The surface covered by the binder is a largely nonpolar patch on a polyketide cyclase/dehydrase, where a helical stretch lies beside strands and loops. The binder is a nanobody of 113 residues. All structures and effects described here are computed predictions, and none has been confirmed by experiment.

Target sequence: MPTVSRTFIVSAARTSVVDYLKDFGNAEEWEPGTRACHRLDDGPIDVGSRWHNTSKLLGISTELVYELTQLDLDRLQFVGHNDTATSTDTLTFRDSPDGTEITYTADIVFHGAAKLADLPARLLFEKVGSEIVTNLTNILR

Starting binder: DVQLVESGGGLVQPGGSLRLSCAASESISSIALLAWYRQGPGEQRELVAVISFADITNYADSVKGRFTISRDNAKNMVYLLMSNLRPEDTAVYYCNRLFGKPWGQGTQVTVSS

Computed backbone of the complex, before any changes:
């Protein structure tokens, strides 16, 4: 079961960071594989909001439905899944003198025979985690 | 899209060996995860071996210890070395990006006495 974790500082204030990241549609901007991420419901973003995510990452094309499962000033959690995998993405936030400290943690569980991908995919997810740090640091100034 | 063409299948007796080849139309060095799948008669396609860009591998329990996946980025080739073959290994074998589409024609492996 691959787990990726990164702790980093962005310049933006914490409320701005949370407002940007709670809209998972913005993953088109910061998640390197996301080609499209469209909201499936209406109204204000809240726990239970869902997005259809289409990703293509290093030769892998996949579609997941993500749901916002936690929404606080210091924590966001999204759970995405399809027949192949479940991804639990947790972001926590702390105020910092230089902006906001973000801890991004992704736990990826492959289902059934797809568990064969656990070890081979580990380095891929480490690379994705590093790219996310770069992208969010550039966006959230 | 990269085209992947499988070859090297054939008829072999139980206990025999075969090496399957998969030729890519473009460079595979940028493809992070490559895999071999197989589909037996009346069965669904199953994943049998995976290899990463860093040559980290994993195998289905049914083939572990008997099959070896490898990649040669310079030749744009993926291989599956199959040894100690059993009748249960009879299937059409496919090479693809992990979870990729579309599928090639595959290569038939038949293990029969």
């Amino acid at each position: 079961m691959p787990t990726v974790s990164r702790t980093f500082i962005v310049s933006a204030a914490r409320t701005s960071v949370v407002d940007y990241l709670k809209d998972f549609g913005n993953a088109e901007e910061w998640e390197p594989g996301t080609r499209a991420c469209h909201r499936l419901d209406d109204g204000p973003i809240d726990v239970g909001s869902r997005w259809h995510n289409t990703s293509k990452l290093l030769g892998i094309s996949t579609e997941l439905v993500y749901e916002l499962t936690q929404l606080d000033l210091d924590r966001l959690q999204f759970v995405g899944h399809n027949d192949t995998a479940t991804s639990t993405d947790t972001l926590t936030f702390r105020d910092s003198p230089d902006g906001t400290e973000i801890t991004y943690t992704a736990d990826i569980v492959f289902h059934g025979a797809a568990k064969l991908a656990d070890l081979p995919a580990r380095l891929l997810f480490e690379k994705v985690g590093s790219e996310i740090v770069t992208n969010l640091t550039n966006i959230l100034r | 899209d990269v085209q992947l063409v499988e070859s090297g299948g054939g008829l072999v007796q139980p206990g025999g060996s075969l090496r399957l080849s998969c030729a890519a139309s473009e460079s595979i060095s940028s493809i992070a995860l490559l895999a071999w799948y197989r589909q037996g008669p009346g069965e669904q396609r199953e994943l049998v071996a995976v290899i990463s860009f860093a040559d980290i591998t994993n195998y289905a329990d049914s083939v572990k210890g008997r099959f070896t996946i490898s990649r040669d980025n310079a030749k744009n080739m993926v291989y599956l070395l199959m040894s100690n073959l059993r009748p249960e290994d009879t299937a059409v074998y496919y090479c693809n990006r992990l979870f990729g589409k579309p599928w090639g024609q595959g290569t038939q492996v038949t293990v029969s006495s």

Numbering runs sequentially along each chain and follows no antibody scheme. At the start, the binder's CDR2 residues V50, S52, F53, I56 and N58 lie along the target helix, together covering L116, L119, P120, L123 and L124. In CDR1, A32 forms a backbone hydrogen bond with target L58, and L33 rests on target I60, P120 and A121. In CDR3, F99 touches target T84 and A114, while R97 sits near the like charge of target K56. Every mutation is on the binder, and each design is compared with the reference, the best design so far.

S30E/A54T is predicted to make the nanobody bind about as well as the starting design. Position 30 in CDR1 only grazes target L58, whether serine or glutamate. In CDR2, the larger T54 settles against target L123, but its binder neighbor F53 loses that contact, so the two changes may offset each other. The reference stays.

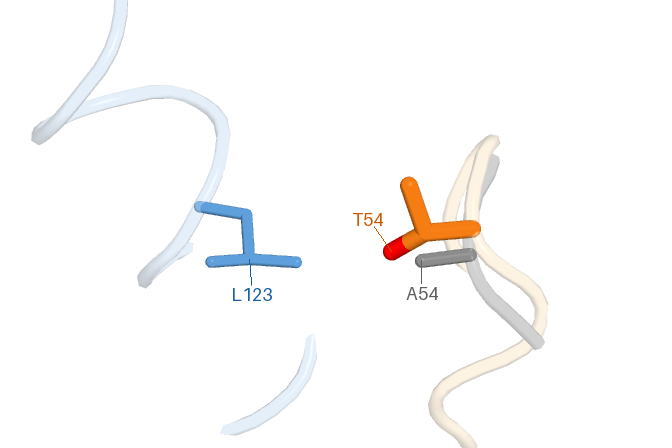
Binder mutation A54T beside target L123, with the old side chain gray, the new one orange and target residues blue. Only one of the repeated predictions is pictured each time, with dashes for its possible hydrogen bonds; a bond that most other predictions lack is treated as absent in the text.

With N58M/L98W, predicted affinity decreases relative to the reference. In the reference, binder N58 hydrogen-bonds to the backbone of target L116 and packs against L116 and P120, while L98 in CDR3 just brushes target G59 and A117. The variant cannot be placed on the target with confidence. Methionine cannot donate a side-chain hydrogen bond and tryptophan needs much more room, so either could be responsible.

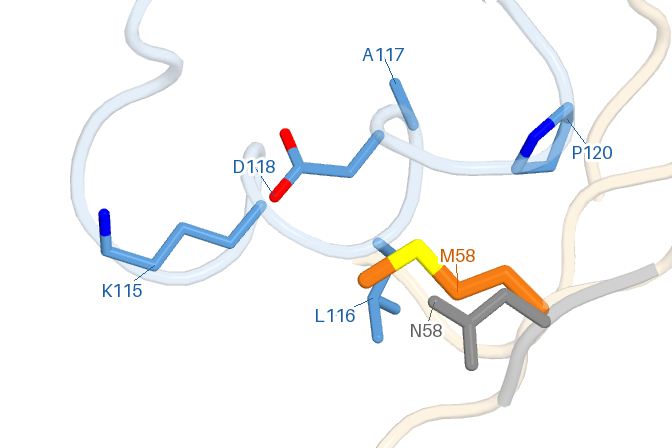
N58M laid onto the earlier design's pose, with target K115, L116, A117, D118 and P120.

The computed verdict on I56E/N58D is an impaired binder, again with no reliable binding mode. Binder I56 normally lies on target L119, P120 and L123, a greasy surface that offers a glutamate no partner. Aspartate at 58 keeps the shape of asparagine but lacks its hydrogen-bond donor. Both mutations plausibly cost something, though this design cannot separate them.

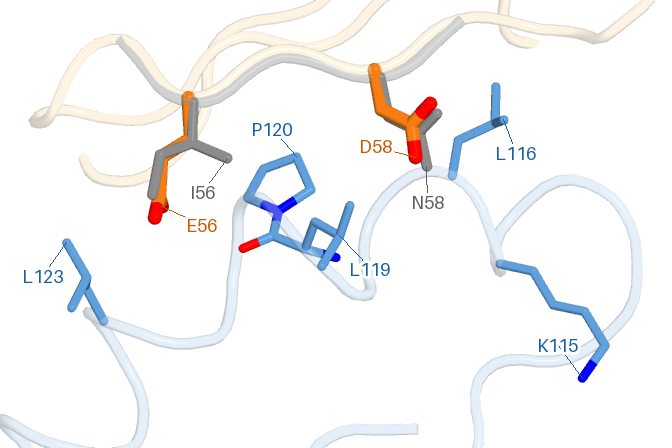
I56E and N58D laid onto the earlier design's pose, with target K115, L116, L119, P120 and L123.

Relative to the reference, A32L/N58D makes the modelled interaction weaker, and its geometry is uncertain. Binder A32 sits against target L58 and L124, close enough for a bond between backbones, and leucine may crowd that spot. N58D recurs with a different partner, which casts suspicion on the aspartate without isolating it.

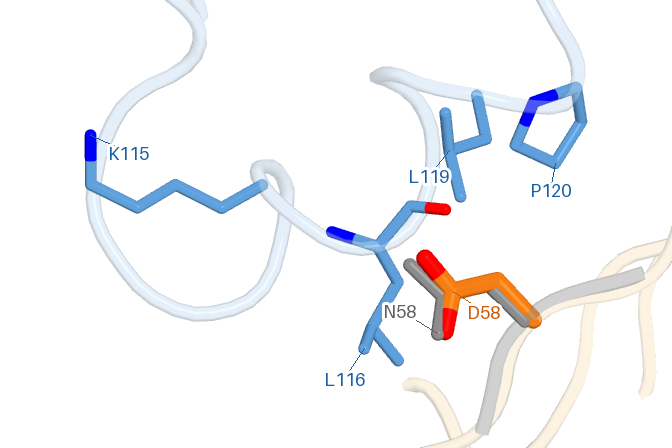
N58D laid onto the earlier design's pose, with target K115, L116, L119 and P120.

By prediction, G100Q probably binds far better than the reference. The CDR3 glycine has no lasting contact, whereas glutamine packs against target I60 and S61 and hydrogen-bonds to the S61 backbone. Binder R97 also gains a hydrogen bond to the backbone of target G59, and F99 reaches target A117, although L33 lets go of target I60. The new side chain appears to fasten CDR3 to the target strand. This design becomes the reference.

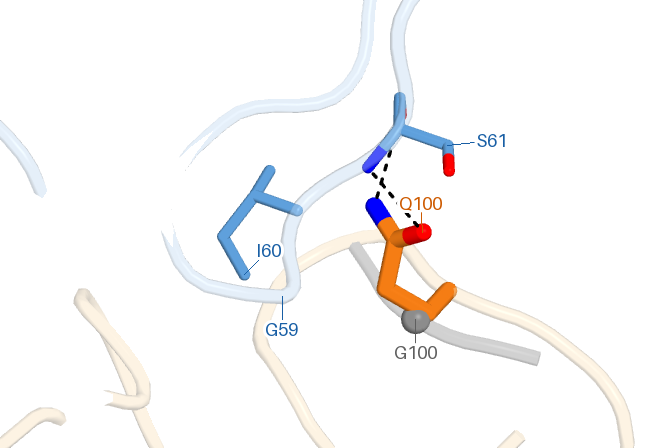
G100Q beside target G59, I60 and S61.

The predicted effect of F99L on binding is unfavorable. The binder's phenylalanine spans target T84, F110, A114 and A117, and leucine keeps only T84 and A114. Since leucine is also hydrophobic, the site seems to need the reach and flat face of the ring. F99 stays.

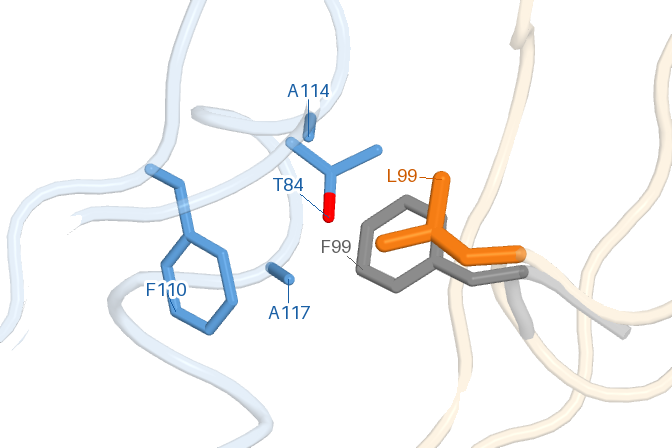
F99L among target T84, F110, A114 and A117.

T57N is expected to leave binding about the same. The binder's threonine in CDR2 skims target P120, and asparagine skims L119 and P120. Neither packs firmly, which may explain the indifference, and the mutation is not kept.

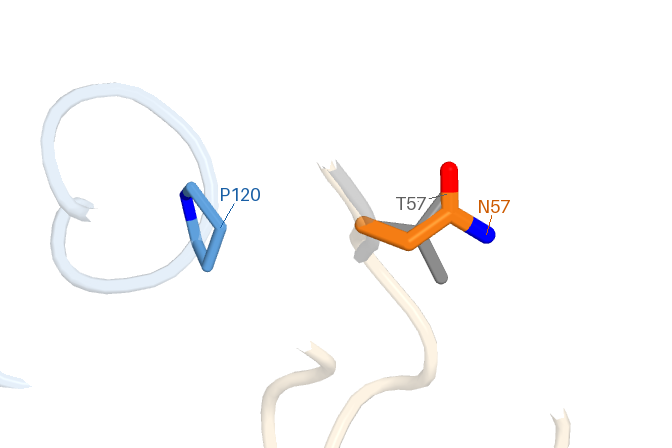
T57N near target P120.

For Y59W, computed affinity roughly matches the reference. Tyrosine and tryptophan at this CDR2 position both make only glancing contact with target L116, so the larger ring finds no more surface to cover. The reference is unchanged.

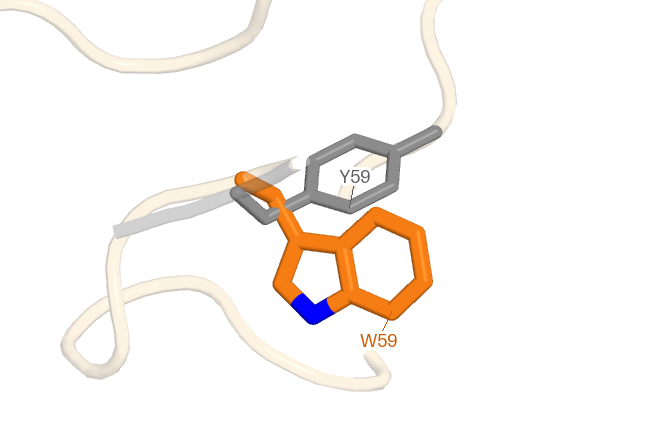
Y59W on the binder, with no target residue close enough to be drawn.

L33I/F99N is predicted to give a severely impaired binder, with no dependable placement on the target. Binder L33 packs against target P120 and A121, and isoleucine branches closer to the backbone, which may spoil that fit. Asparagine at 99 replaces the ring with a small polar group in mostly nonpolar surroundings. Given F99L, this is a likely contributor, though its share is unknown.

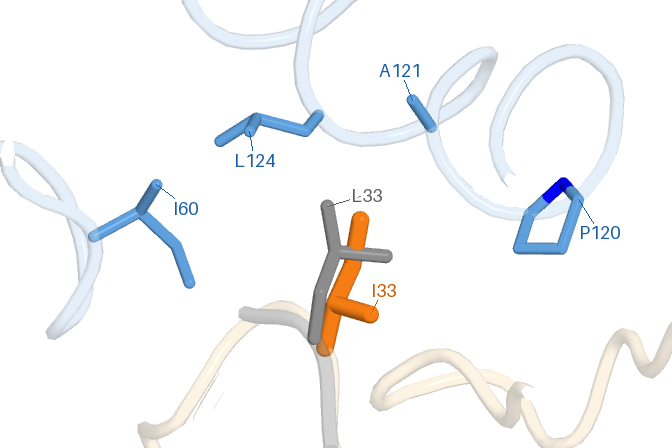
L33I with target I60, P120, A121 and L124.

Relative to the reference, N58S/Y59H makes the predicted interaction stronger. Binder S58 keeps the hydrogen bond to the backbone of target L116 and the packing against L116 and P120. H59 remains as peripheral to target L116 as the tyrosine was. These contacts do not explain the gain, although serine, unlike methionine or aspartate, preserves a side-chain donor. Both mutations enter the reference.

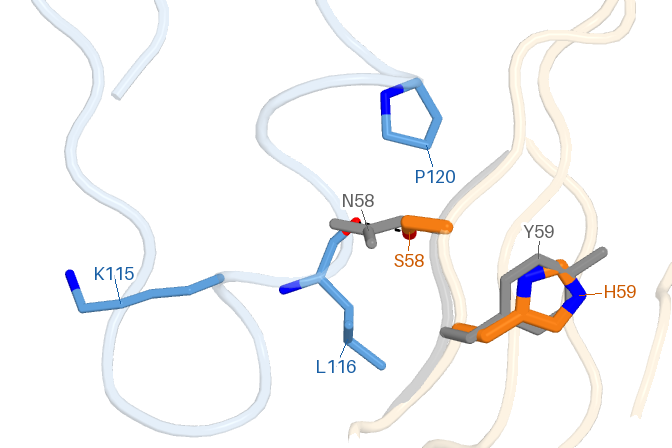
N58S and Y59H near target K115, L116 and P120.

F53S/F99Y probably binds far worse in the prediction, which settles on no convincing complex. Serine removes the binder ring that covers target L123 and L124, while tyrosine adds a hydroxyl to the ring that meets target F110. Two hydrophobic contacts are altered at once, so neither can take the blame alone.

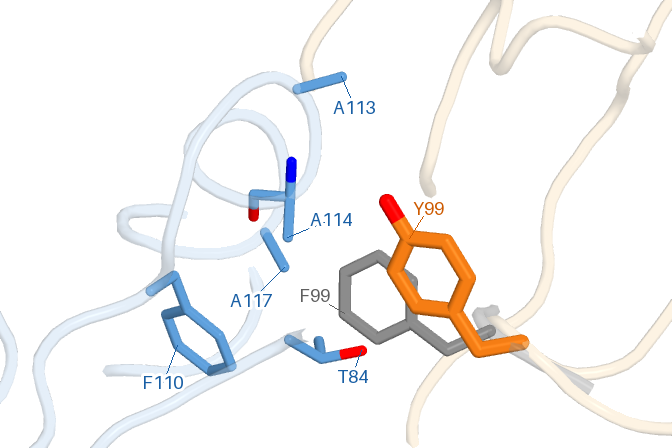
F99Y with target T84, F110, A113, A114 and A117.

The computed effect of I56T/R97G is unfavorable. Binder T56 still touches target L119 and P120 but no longer reaches L123. Glycine at 97 gives up the hydrogen bond to the backbone of target G59 and only grazes I60. Any relief from removing the positive charge near target K56 appears too small to cover these losses.

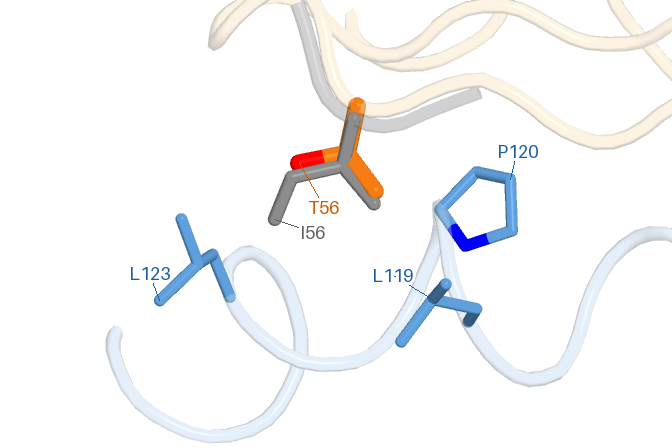
I56T beside target L119, P120 and L123.

A54N/F99Y is predicted to make the nanobody bind worse. Binder Y99 retains target T84 and A114 and adds a hydrogen bond to the A114 backbone, but loses F110 and A117, just as leucine did. Binder N54 gains contact with target L123 while I56 loses it. The parallel with F99L suggests that the new hydrogen bond does not replace the lost packing, although A54N may also contribute.

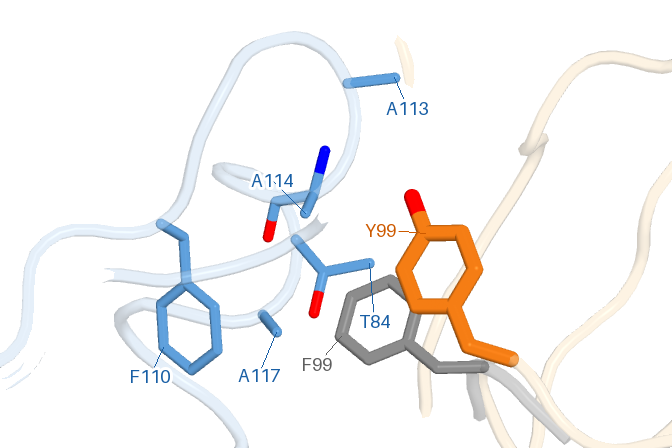
F99Y shown against target T84, F110, A113, A114 and A117.

With T57A, predicted affinity stays level with the reference. Alanine, like threonine, lies at the fringe of target L119 and P120. Binder F99 slips off target A117 at no evident cost, hinting that F110 is the more important of the contacts lost by L99 and Y99. T57 is retained.

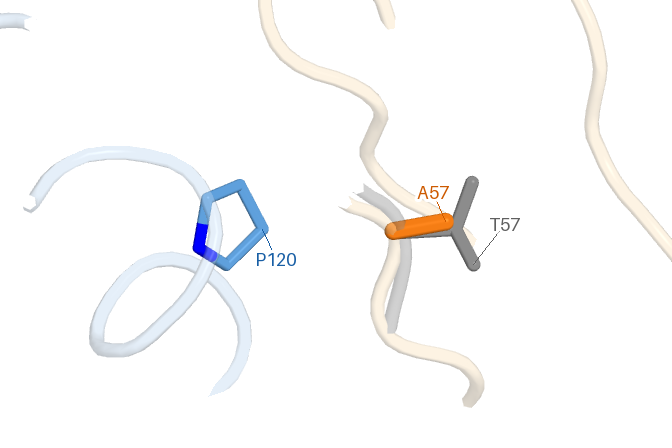
T57A near target P120.

The modelled verdict on V50I/S52D is an improved binder. Isoleucine at binder position 50 keeps the valine's contacts with target L116 and P120 and extends to A117. D52 rests against target P120 as serine did. Fuller packing by the extra carbon of isoleucine is a plausible cause, but the mutations are not tested separately. Both are carried into the reference.

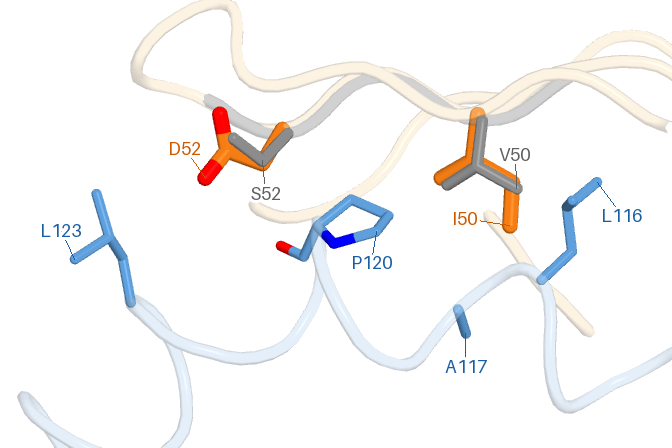
V50I and S52D with target L116, A117, P120 and L123.

Relative to the reference, H59W/Q100M makes the computed interaction much weaker. Binder M100 still packs against target I60 and S61 but cannot make the glutamine's hydrogen bond to the S61 backbone. W59 remains marginal to target L116, and binder S58 loses its packing on that residue. Tryptophan at 59 was neutral in an earlier background, so the missing hydrogen bond is the likelier cause.

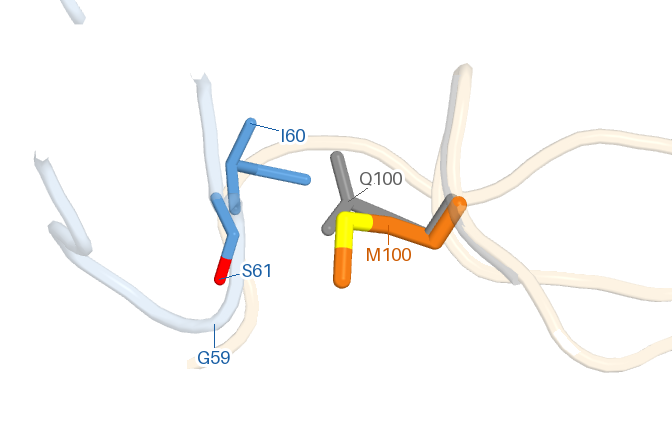
Q100M beside target G59, I60 and S61.

L33I/I50S is predicted to bind far worse, and its position on the target is unresolved. Serine at binder position 50 withdraws the hydrophobic bulk that covers target L116, A117 and P120, while L33I reshapes the adjoining contact with target P120 and A121. L33I has now appeared in two much poorer designs, each time alongside the loss of a large nonpolar side chain, so its own effect is unclear.

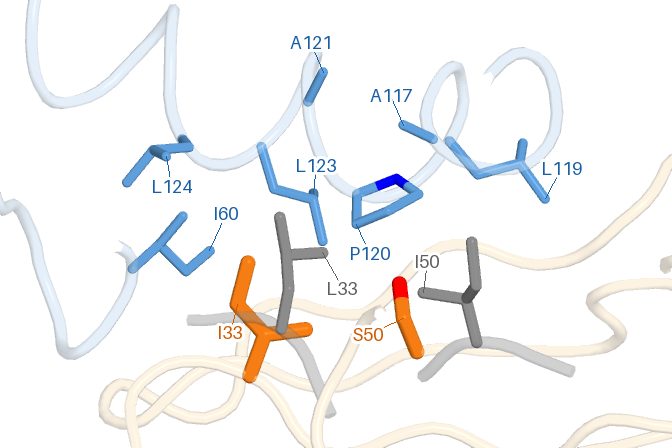
L33I and I50S with target I60, A117, L119, P120, A121, L123 and L124.

The predicted effect of A32L/Q100G is strongly unfavorable, and no trustworthy complex emerges. Returning binder position 100 to glycine removes the side chain that holds target I60 and S61, undoing a large gain. Leucine at 32 may also disturb the backbone pairing with target L58, though the reversion could account for much of the drop.

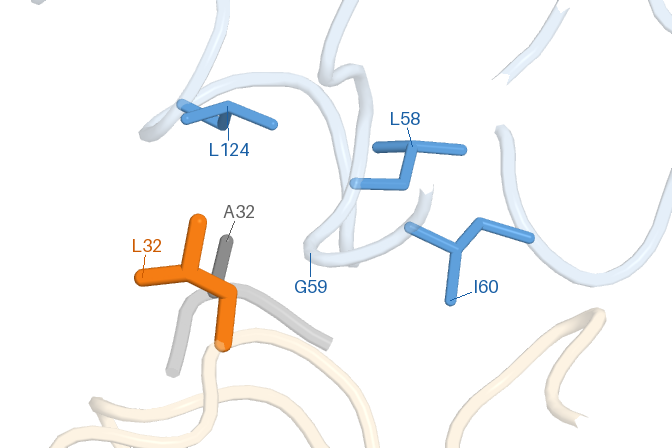
A32L with target L58, G59, I60 and L124.

The best design overall carries V50I/S52D/N58S/Y59H/G100Q. It is predicted to bind far better than the start, with a confidently modelled interface. That interface also includes a salt bridge from binder D1 to target K56 and framework packing of binder L47 on target L116, neither of which is probed by mutation.

Final binder: DVQLVESGGGLVQPGGSLRLSCAASESISSIALLAWYRQGPGEQRELVAIIDFADITSHADSVKGRFTISRDNAKNMVYLLMSNLRPEDTAVYYCNRLFQKPWGQGTQVTVSS

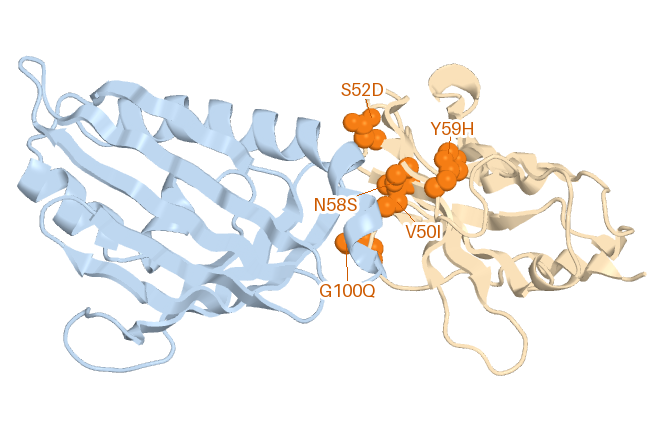
The whole final complex, with the target pale blue, the binder pale orange and the side chains that differ from the start as orange spheres.

On this target, the predictions favor nonpolar packing along the helix, held in place by hydrogen bonds to the target backbone. The clearest evidence is in the binder's CDR3. Position 100 favors glutamine, which both packs against the strand and bonds to target S61, and position 99 favors phenylalanine reaching target F110. Binder R97 adds a bond to target G59 despite the nearby like charge.

The other preferences rest on paired mutations and are less certain. The helix from target L116 to L124 suits hydrophobic side chains at binder positions 33, 50, 53 and 56, with a small hydrogen-bond donor such as serine at 58. Alanine at binder position 32 suits the close approach to target L58. Binder positions 30, 57 and 59 lie at the margin and tolerate some change, and 52 accepts aspartate.

The predictions disfavor small polar or charged replacements for the hydrophobic core, loss of the donor at binder position 58 or 100, added bulk at 32, and even conservative substitutes for F99.